Researcher: The target is lactoylglutathione lyase: MFPTHPHSQPVLTSVAAHLYVRDINASTGFFATKLGFTVDFVYGDPPFYAQVSRDNARLALRSMDESFFAEDIRQREDLLSASITLAGADEIKHLFLAYKAADVPIAQSLRTEPWQAQTFIVKDPDGNLILFAGPAD

The starting design is a 90-residue minibinder: SKEVPKEYKEELEEITEKLLDAIKPYLSPSQAKAMRKVFFGGPVTEEIVERLLEQVKGAKIMAESDAYVQEVADELEPRVEKLLEKVKKL

A model of the two together, with the target as the first chain:
Amino acid sequence: MFPTHPHSQPVLTSVAAHLYVRDINASTGFFATKLGFTVDFVYGDPPFYAQVSRDNARLALRSMDESFFAEDIRQREDLLSASITLAGADEIKHLFLAYKAADVPIAQSLRTEPWQAQTFIVKDPDGNLILFAGPAD
Amino acid sequence: SKEVPKEYKEELEEITEKLLDAIKPYLSPSQAKAMRKVFFGGPVTEEIVERLLEQVKGAKIMAESDAYVQEVADELEPRVEKLLEKVKKL
Repeated sequence: MFPTHPHSQPVLTSVAAHLYVRDINASTGFFATKLGFTVDFVYGDPPFYAQVSRDNARLALRSMDESFFAEDIRQREDLLSASITLAGADEIKHLFLAYKAADVPIAQSLRTEPWQAQTFIVKDPDGNLILFAGPAD
Repeated sequence: SKEVPKEYKEELEEITEKLLDAIKPYLSPSQAKAMRKVFFGGPVTEEIVERLLEQVKGAKIMAESDAYVQEVADELEPRVEKLLEKVKKL
């Protein structure tokens, strides 16, 4: 019988959601000017990758050819591309109202879920659905 | 007319190919082809070499956890800087 090893376990340090987009520059513009994200990094010449962030939320943007978007299963099946959590009930309400005022496309208006959460969903220019979640009142 | 020495274009192309080979896991074949076209498609100019330098430096940020990309980018960066200085003297 081996003694239990006291050494460190492997540590998972991060995760990134990848959103697929037609045009990196158009998408970074949307995230920055409409959603209030910072464009941290753009890579490729021509660009094919970007990182955007707001607070602790970070997303990778990956460009794809138009054929990826033909018969797009994401739109047909209402697939979420990412979920972002906010800490407070007032914060998610304020974010929703700010996005409405900025004319962000809303796929689902703010609602209260049976599991004590408030959620809304926005749609980016390429059909990515992004769910925002916070606590209920 | 100002003819760019043939070896400058050869160096640009070699650096570009080494970079693309190192970052291959991060891009599609069509993206690699498009990027290759940017650097192989015209004359060697200060602007093109500066853009390649940006791509070599940016690879380390894009692939920050990839030791091989870090090593290749560290090798290529001084080569691009040296090429840039040569092109500026034309």

Where do they meet?

Modeller: Binder helices cover the target's strand residues Phe41, Tyr43, Phe48, Tyr49, Arg62 and Ser63, beside loops carrying Gly44, Asp45, Pro46, Met64 and Asp65. Every structure and binding outcome here is computed, not measured.

Researcher: Edits are always to the binder, and the best design so far is the incumbent. What about alanine 34 to valine, glutamine 55 to asparagine and alanine 59 to phenylalanine?

Modeller: Ala34 rests on the target's Pro46 and Ala59 on Tyr43. Gln55 lies along Tyr43, Gly44 and Asp45, hydrogen bonding to the backbone there. The trial scores far below the starting design, with no reliable binding mode. Added bulk or a shortened hydrogen-bonding side chain could be responsible.

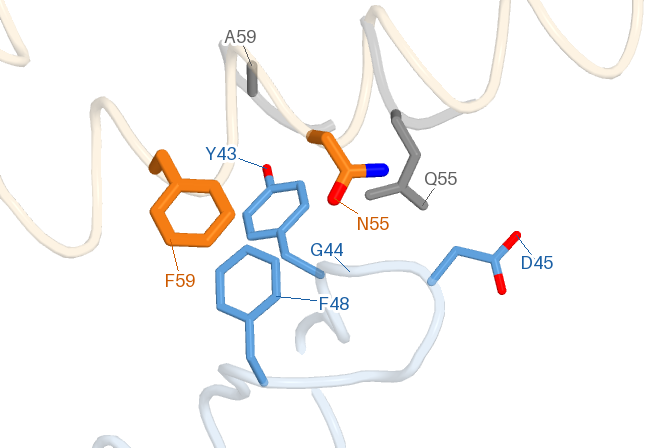
Glutamine 55 to asparagine and alanine 59 to phenylalanine near target Tyr43, Gly44, Asp45 and Phe48, with old side chains gray, new ones orange and target residues blue. The close-ups each come from a single predicted structure, whose polar contacts are dashed; a bond that most other predictions lack is treated as absent in the text.

Researcher: And leucine 27 to glutamate?

Modeller: This loop leucine leans on the target's Phe48. The edit is expected to hurt. Glutamate still touches the ring, but a charge probably suits that nonpolar surface poorly.

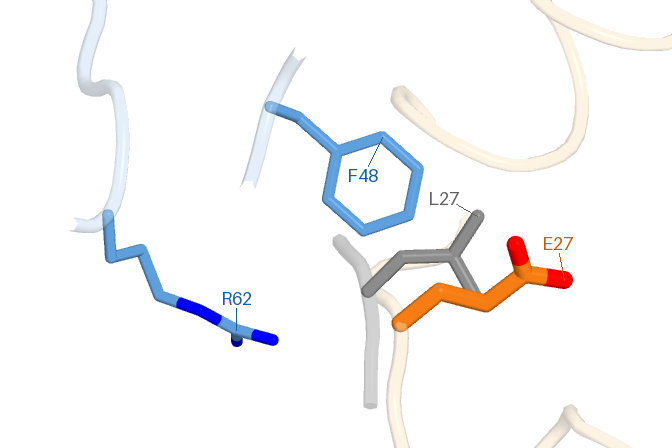
Leucine 27 to glutamate, with target Phe48 and Arg62.

Researcher: What does isoleucine 23 to valine do?

Modeller: Ile23, in the first helix, packs against the target's Tyr43. Valine is predicted to be very damaging, leaving the binder's placement uncertain. Even one lost carbon may loosen the fit around that ring.

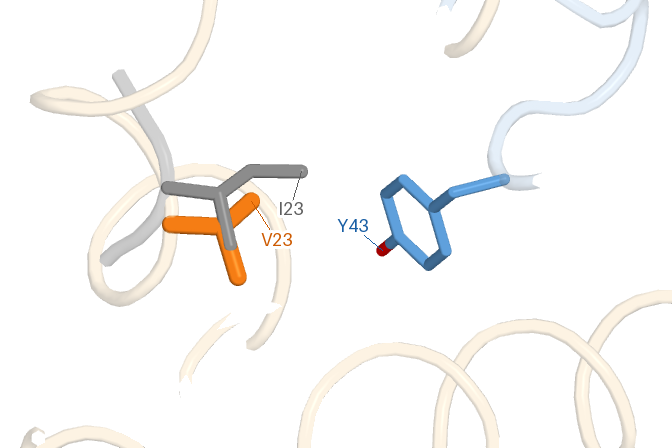
Isoleucine 23 to valine, with target Tyr43.

Researcher: Suppose isoleucine 23 to valine comes with serine 30 to threonine and glycine 58 to lysine.

Modeller: Besides Ile23's contact with the target's Tyr43, Ser30 grazes Asp65, and Gly58 brushes Phe41 and Tyr43. This is predicted to bind much worse, without a dependable pose. Valine alone does likewise, so we learn little about its companions.

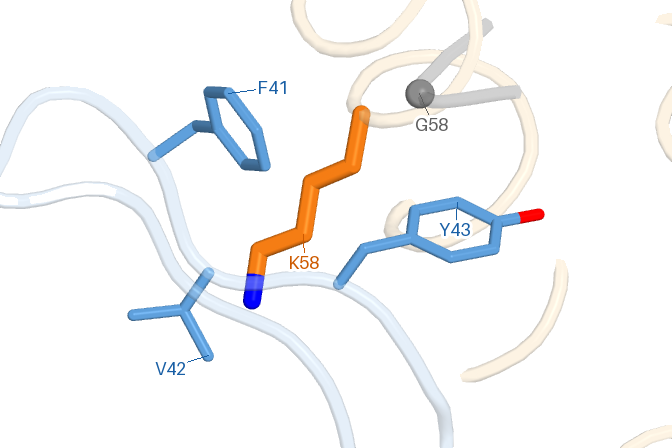
Glycine 58 to lysine, with target Phe41, Val42 and Tyr43.

Researcher: How about tyrosine 26 to glutamate, arginine 51 to asparagine and glutamine 55 to valine?

Modeller: Tyr26 makes a backbone hydrogen bond with the target's Arg62, Arg51 forms a salt bridge with Asp45, and Gln55 holds the stretch from Tyr43 to Asp45. The combination is predicted to destabilize the complex greatly, and no clear arrangement emerges. Asparagine lacks the charge and valine the hydrogen-bonding side chain, though neither is isolated as the cause.

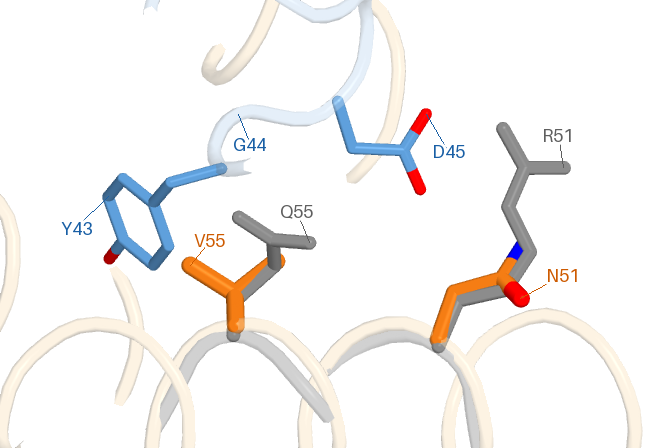
Glutamine 55 to valine and arginine 51 to asparagine, overlaid on the incumbent's pose, with target Tyr43, Gly44 and Asp45.

Researcher: Take lysine 6 to glutamate, proline 25 to alanine and leucine 27 to alanine.

Modeller: Lys6 and Pro25, in the first helix, have no lasting contact with the target, while Leu27 touches Phe48. This trial scores far above the starting design and becomes the incumbent, carrying all three edits forward. Ala27 still meets Phe48, and the other two remain without steady contacts. A smaller residue may seat the loop better, or replacing proline may steady the helix, but the credit cannot be divided.

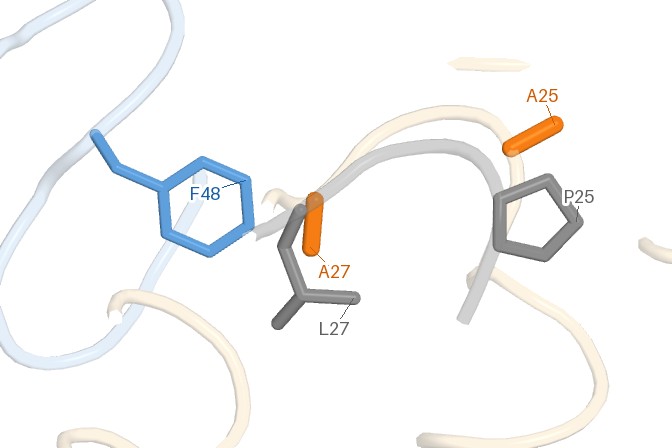
Leucine 27 to alanine and proline 25 to alanine, with target Phe48.

Researcher: What of glutamine 55 to arginine, alanine 59 to glutamate and methionine 62 to glutamine?

Modeller: All three sit in the third helix and touch the target's Tyr43. Gln55 also binds the adjoining loop, and Met62 reaches Phe41 and Tyr49. These edits are expected to hurt badly, and the docking becomes unreliable. Putting charged and polar groups against an aromatic patch is a plausible cause.

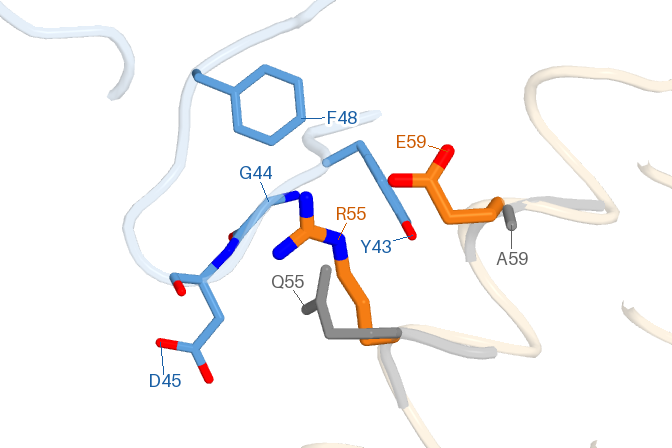
Glutamine 55 to arginine and alanine 59 to glutamate, overlaid on the incumbent's pose, with target Tyr43, Gly44, Asp45 and Phe48.

Researcher: And methionine 35 to leucine?

Modeller: Met35, in the second helix, skims the target from Tyr43 to Pro46, plus Phe48. Leucine is predicted to bind worse. It packs against Asp45, but binder Ala34 loses Pro46. The branched side chain may nudge the helix away from a fit that flexible methionine allows.

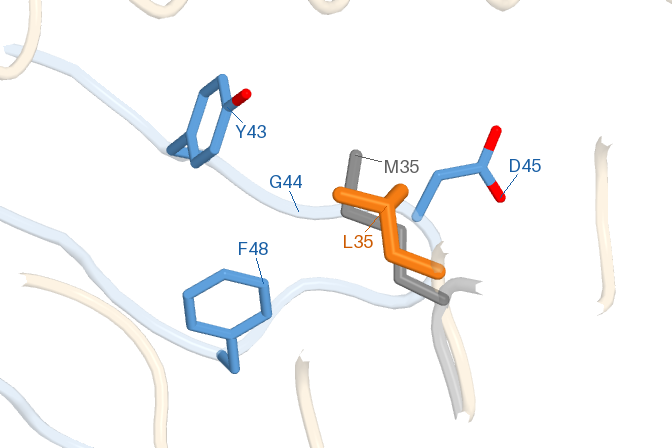
Methionine 35 to leucine, with target Tyr43, Gly44, Asp45 and Phe48.

Researcher: What happens with alanine 59 to tyrosine?

Modeller: Ala59 sets its methyl group against the target's Tyr43. The variant falls far below the incumbent. The new ring also touches Tyr43, but binder Gln55 loses its backbone hydrogen bond to that residue, suggesting that bulk displaces the helix.

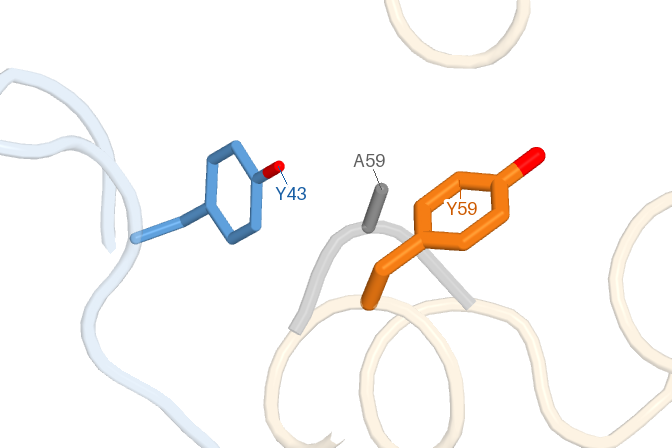
Alanine 59 to tyrosine, with target Tyr43.

Researcher: Consider glutamine 31 to asparagine, methionine 35 to glycine and methionine 62 to valine.

Modeller: Gln31, in the second helix, packs on the target's Phe48 and hydrogen bonds to Ser63, including its backbone. Met35 skims the Asp45 loop, and Met62 spans Phe41, Tyr43 and Tyr49. Together the edits are predicted to be highly damaging, with no convincing pose. Glycine can weaken a helix and valine has less reach than methionine, but either explanation is a guess.

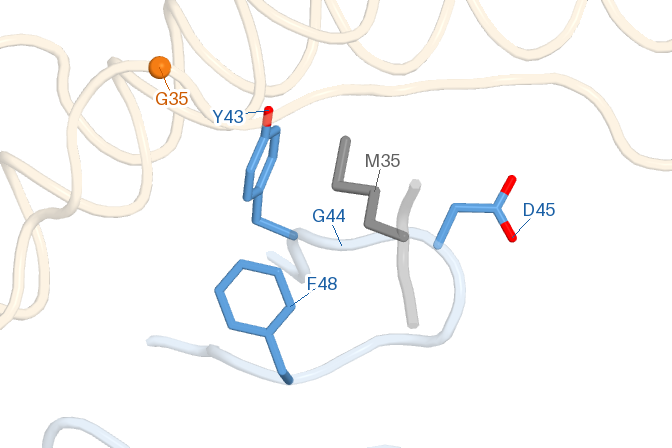
Methionine 35 to glycine, overlaid on the incumbent's pose, with target Tyr43, Gly44, Asp45 and Phe48.

Researcher: How do leucine 19 to phenylalanine, valine 38 to lysine and isoleucine 61 to lysine fare?

Modeller: Leu19 just reaches the target's Tyr43, Val38 rests on Asp45, and Ile61 on Phe41. The set is predicted to bind far worse. Phe19 remains marginal, while both lysines keep the packing: Lys38 adds a salt bridge to Asp45, and Lys61 a hydrogen bond to the Asp40 backbone. These contacts don't explain the drop, though partly burying charges could cost more than the bonds repay.

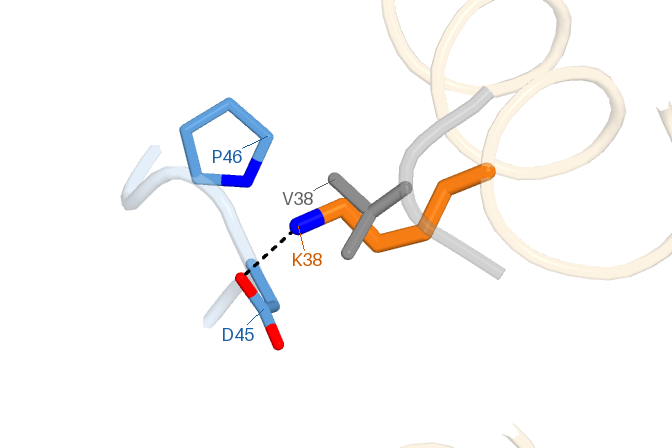
Valine 38 to lysine, with target Asp45 and Pro46.

Researcher: What about leucine 19 to tyrosine on its own?

Modeller: From the first helix, Leu19 only grazes the target's Tyr43. The edit is predicted to destabilize the complex severely. Tyr19 hydrogen bonds to Tyr43, but binder Gln55 stops packing on it. The new bond seems to come at the expense of a more useful contact.

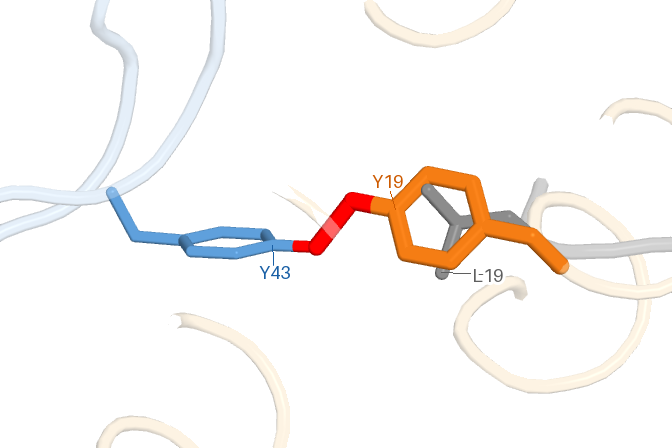
Leucine 19 to tyrosine, with target Tyr43.

Researcher: And glycine 58 to tyrosine?

Modeller: Gly58, in the third helix, lightly touches the target's Tyr43. Tyrosine is expected to hurt a great deal. It does pack against Tyr43, so the contacts alone offer no reason. Perhaps having no side chain lets the helix lie close.

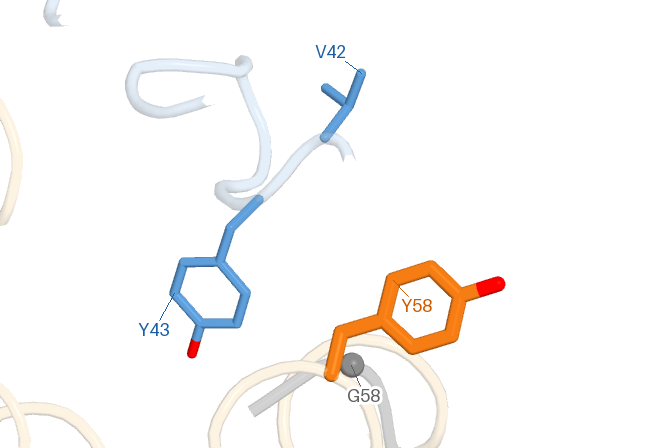
Glycine 58 to tyrosine, with target Val42 and Tyr43.

Researcher: What does glutamine 31 to asparagine do alone?

Modeller: Gln31 lies against the target's Phe48 and hydrogen bonds to Ser63. Asparagine is predicted to be advantageous, and this variant becomes the incumbent. It keeps Phe48 and a bond to Ser63, though not the one to its backbone. Binder Ala25 gains a backbone hydrogen bond with the target's Arg62, and Tyr26 now packs on Tyr49. The shorter side chain may let that region settle closer. This also points to the methionine edits as the trouble in the earlier combination.

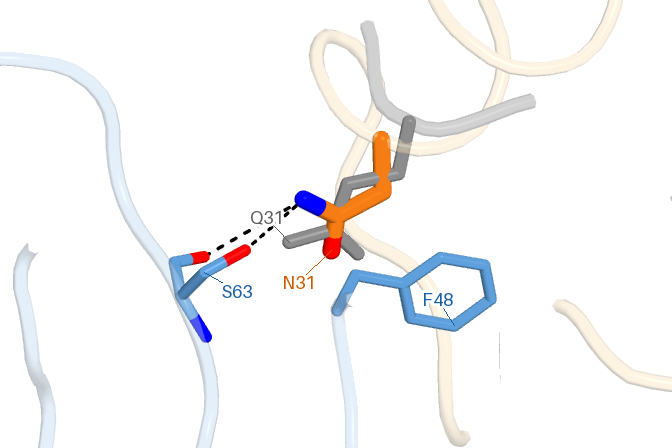
Glutamine 31 to asparagine, with target Phe48 and Ser63.

Researcher: Now take leucine 19 to asparagine, isoleucine 23 to valine and alanine 59 to arginine.

Modeller: These surround the target's Tyr43, with Leu19 brushing it and the others packing against it. The trial scores well below the incumbent, by a large margin. Asn19 hydrogen bonds to Tyr43, and Val23 and Arg59 still touch it. Earlier trials make both the smaller residue at 23 and the larger one at 59 suspects.

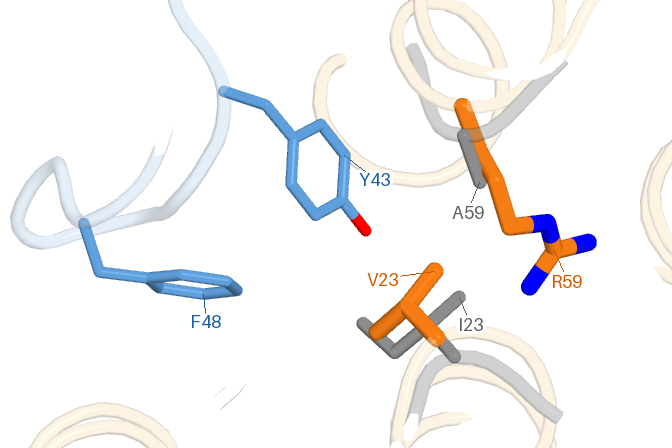
Isoleucine 23 to valine and alanine 59 to arginine, with target Tyr43 and Phe48.

Researcher: How does alanine 27 to isoleucine compare?

Modeller: Ala27 sits in the loop against the target's Phe48. The prediction is for worse binding. Isoleucine retains the contact, so being nonpolar is apparently not enough. Taken with the leucine and glutamate results, this suggests a spot best suited to a small, uncharged residue.

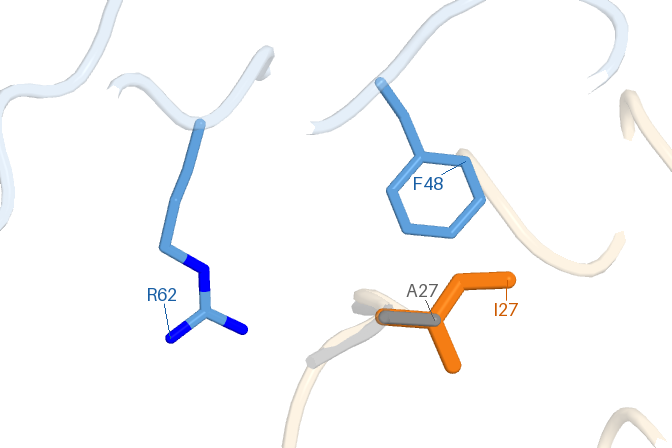
Alanine 27 to isoleucine, with target Phe48 and Arg62.

Researcher: And alanine 34 to isoleucine, arginine 51 to histidine and isoleucine 61 to phenylalanine?

Modeller: Ala34 touches the target's Pro46, Arg51 pairs with Asp45, and Ile61 packs against Phe41. The trio is predicted to be strongly damaging. Ile34 keeps Pro46, but His51 offers a hydrogen bond in place of the salt bridge, and Phe61 hardly reaches Phe41. Either weakened contact could contribute.

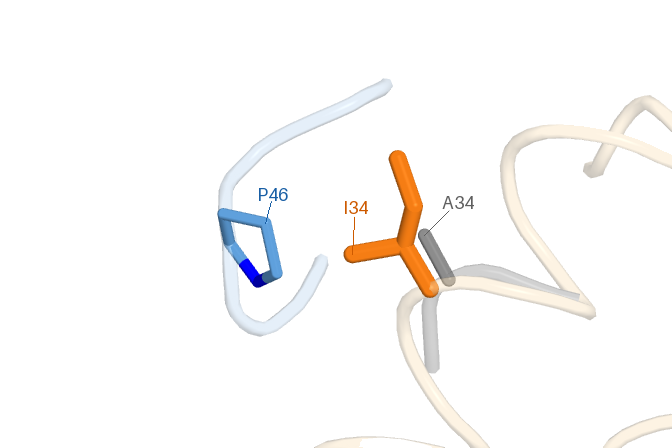
Alanine 34 to isoleucine, with target Pro46.

Researcher: What about methionine 62 to glutamate?

Modeller: The binder's Met62 lies across the target's Phe41, Tyr43 and Tyr49. Glutamate scores below the incumbent. It reaches the same rings, so the penalty is probably chemical: a carboxylate gives up water there without gaining a positive partner.

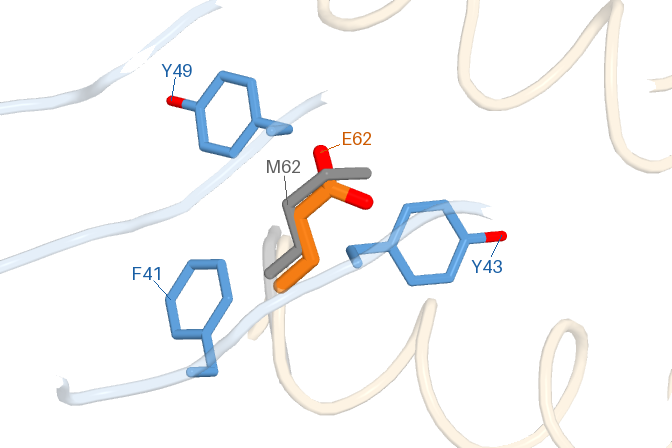
Methionine 62 to glutamate, with target Phe41, Tyr43 and Tyr49.

Researcher: And serine 28 to glutamate?

Modeller: Ser28, in the loop, makes glancing contact with the target's Ser63 and Met64. The edit is predicted to be tolerated, scoring about level, and the incumbent stays. Glu28 forms a salt bridge with the target's Arg62 and packs on Met64, while binder Asn31 loses its bond to Ser63. Gain and loss may cancel.

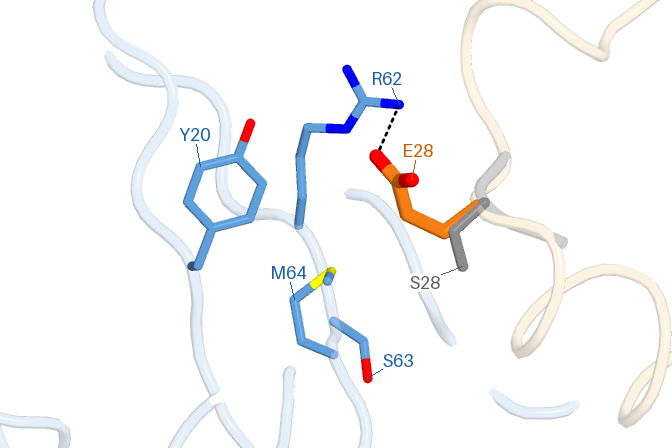
Serine 28 to glutamate, with target Arg62, Ser63 and Met64.

Researcher: Which design is best overall?

Modeller: The one carrying lysine 6 to glutamate, proline 25 to alanine, leucine 27 to alanine and glutamine 31 to asparagine. It scores far above the starting design, with a confidently predicted interface: SKEVPEEYKEELEEITEKLLDAIKAYASPSNAKAMRKVFFGGPVTEEIVERLLEQVKGAKIMAESDAYVQEVADELEPRVEKLLEKVKKL

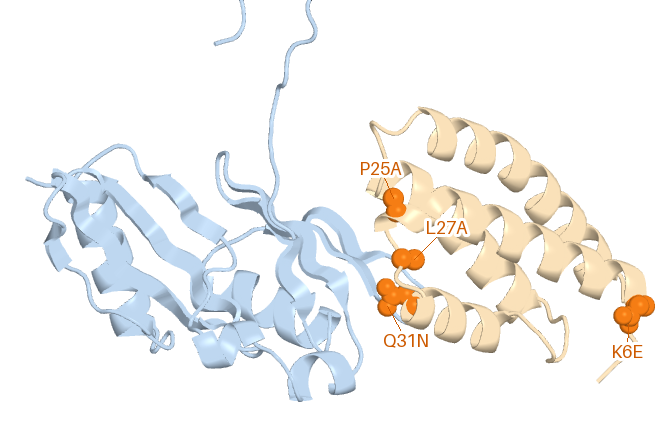
The whole final complex, with the target pale blue, the binder pale orange and side chains that differ from the start as orange spheres.

Researcher: So what does this target want from a binder?

Modeller: The predictions favor a close, mostly nonpolar fit around the target's Tyr43. That means the binder's full isoleucine at 23, small residues at 58 and 59, and methionine at 62 across the aromatic patch, with Ile61 on Phe41. At the target's Phe48 and Ser63, they favor a small Ala27 and a short, polar Asn31, with binder Ala25 and Tyr26 making backbone bonds to the target's Arg62.

The target's Asp45 loop is held by binder Gln55's hydrogen bonds and Arg51's positive charge, with Ala34, Val38 and Phe39 packing alongside and flexible Met35 nearby. The evidence for 34, 38, 51, 55 and 61 comes only from combined edits, so it is less certain.

The predictions argue against large rings at binder positions 19, 58 and 59, negative charge against the target's aromatic residues, and new contacts that displace existing ones.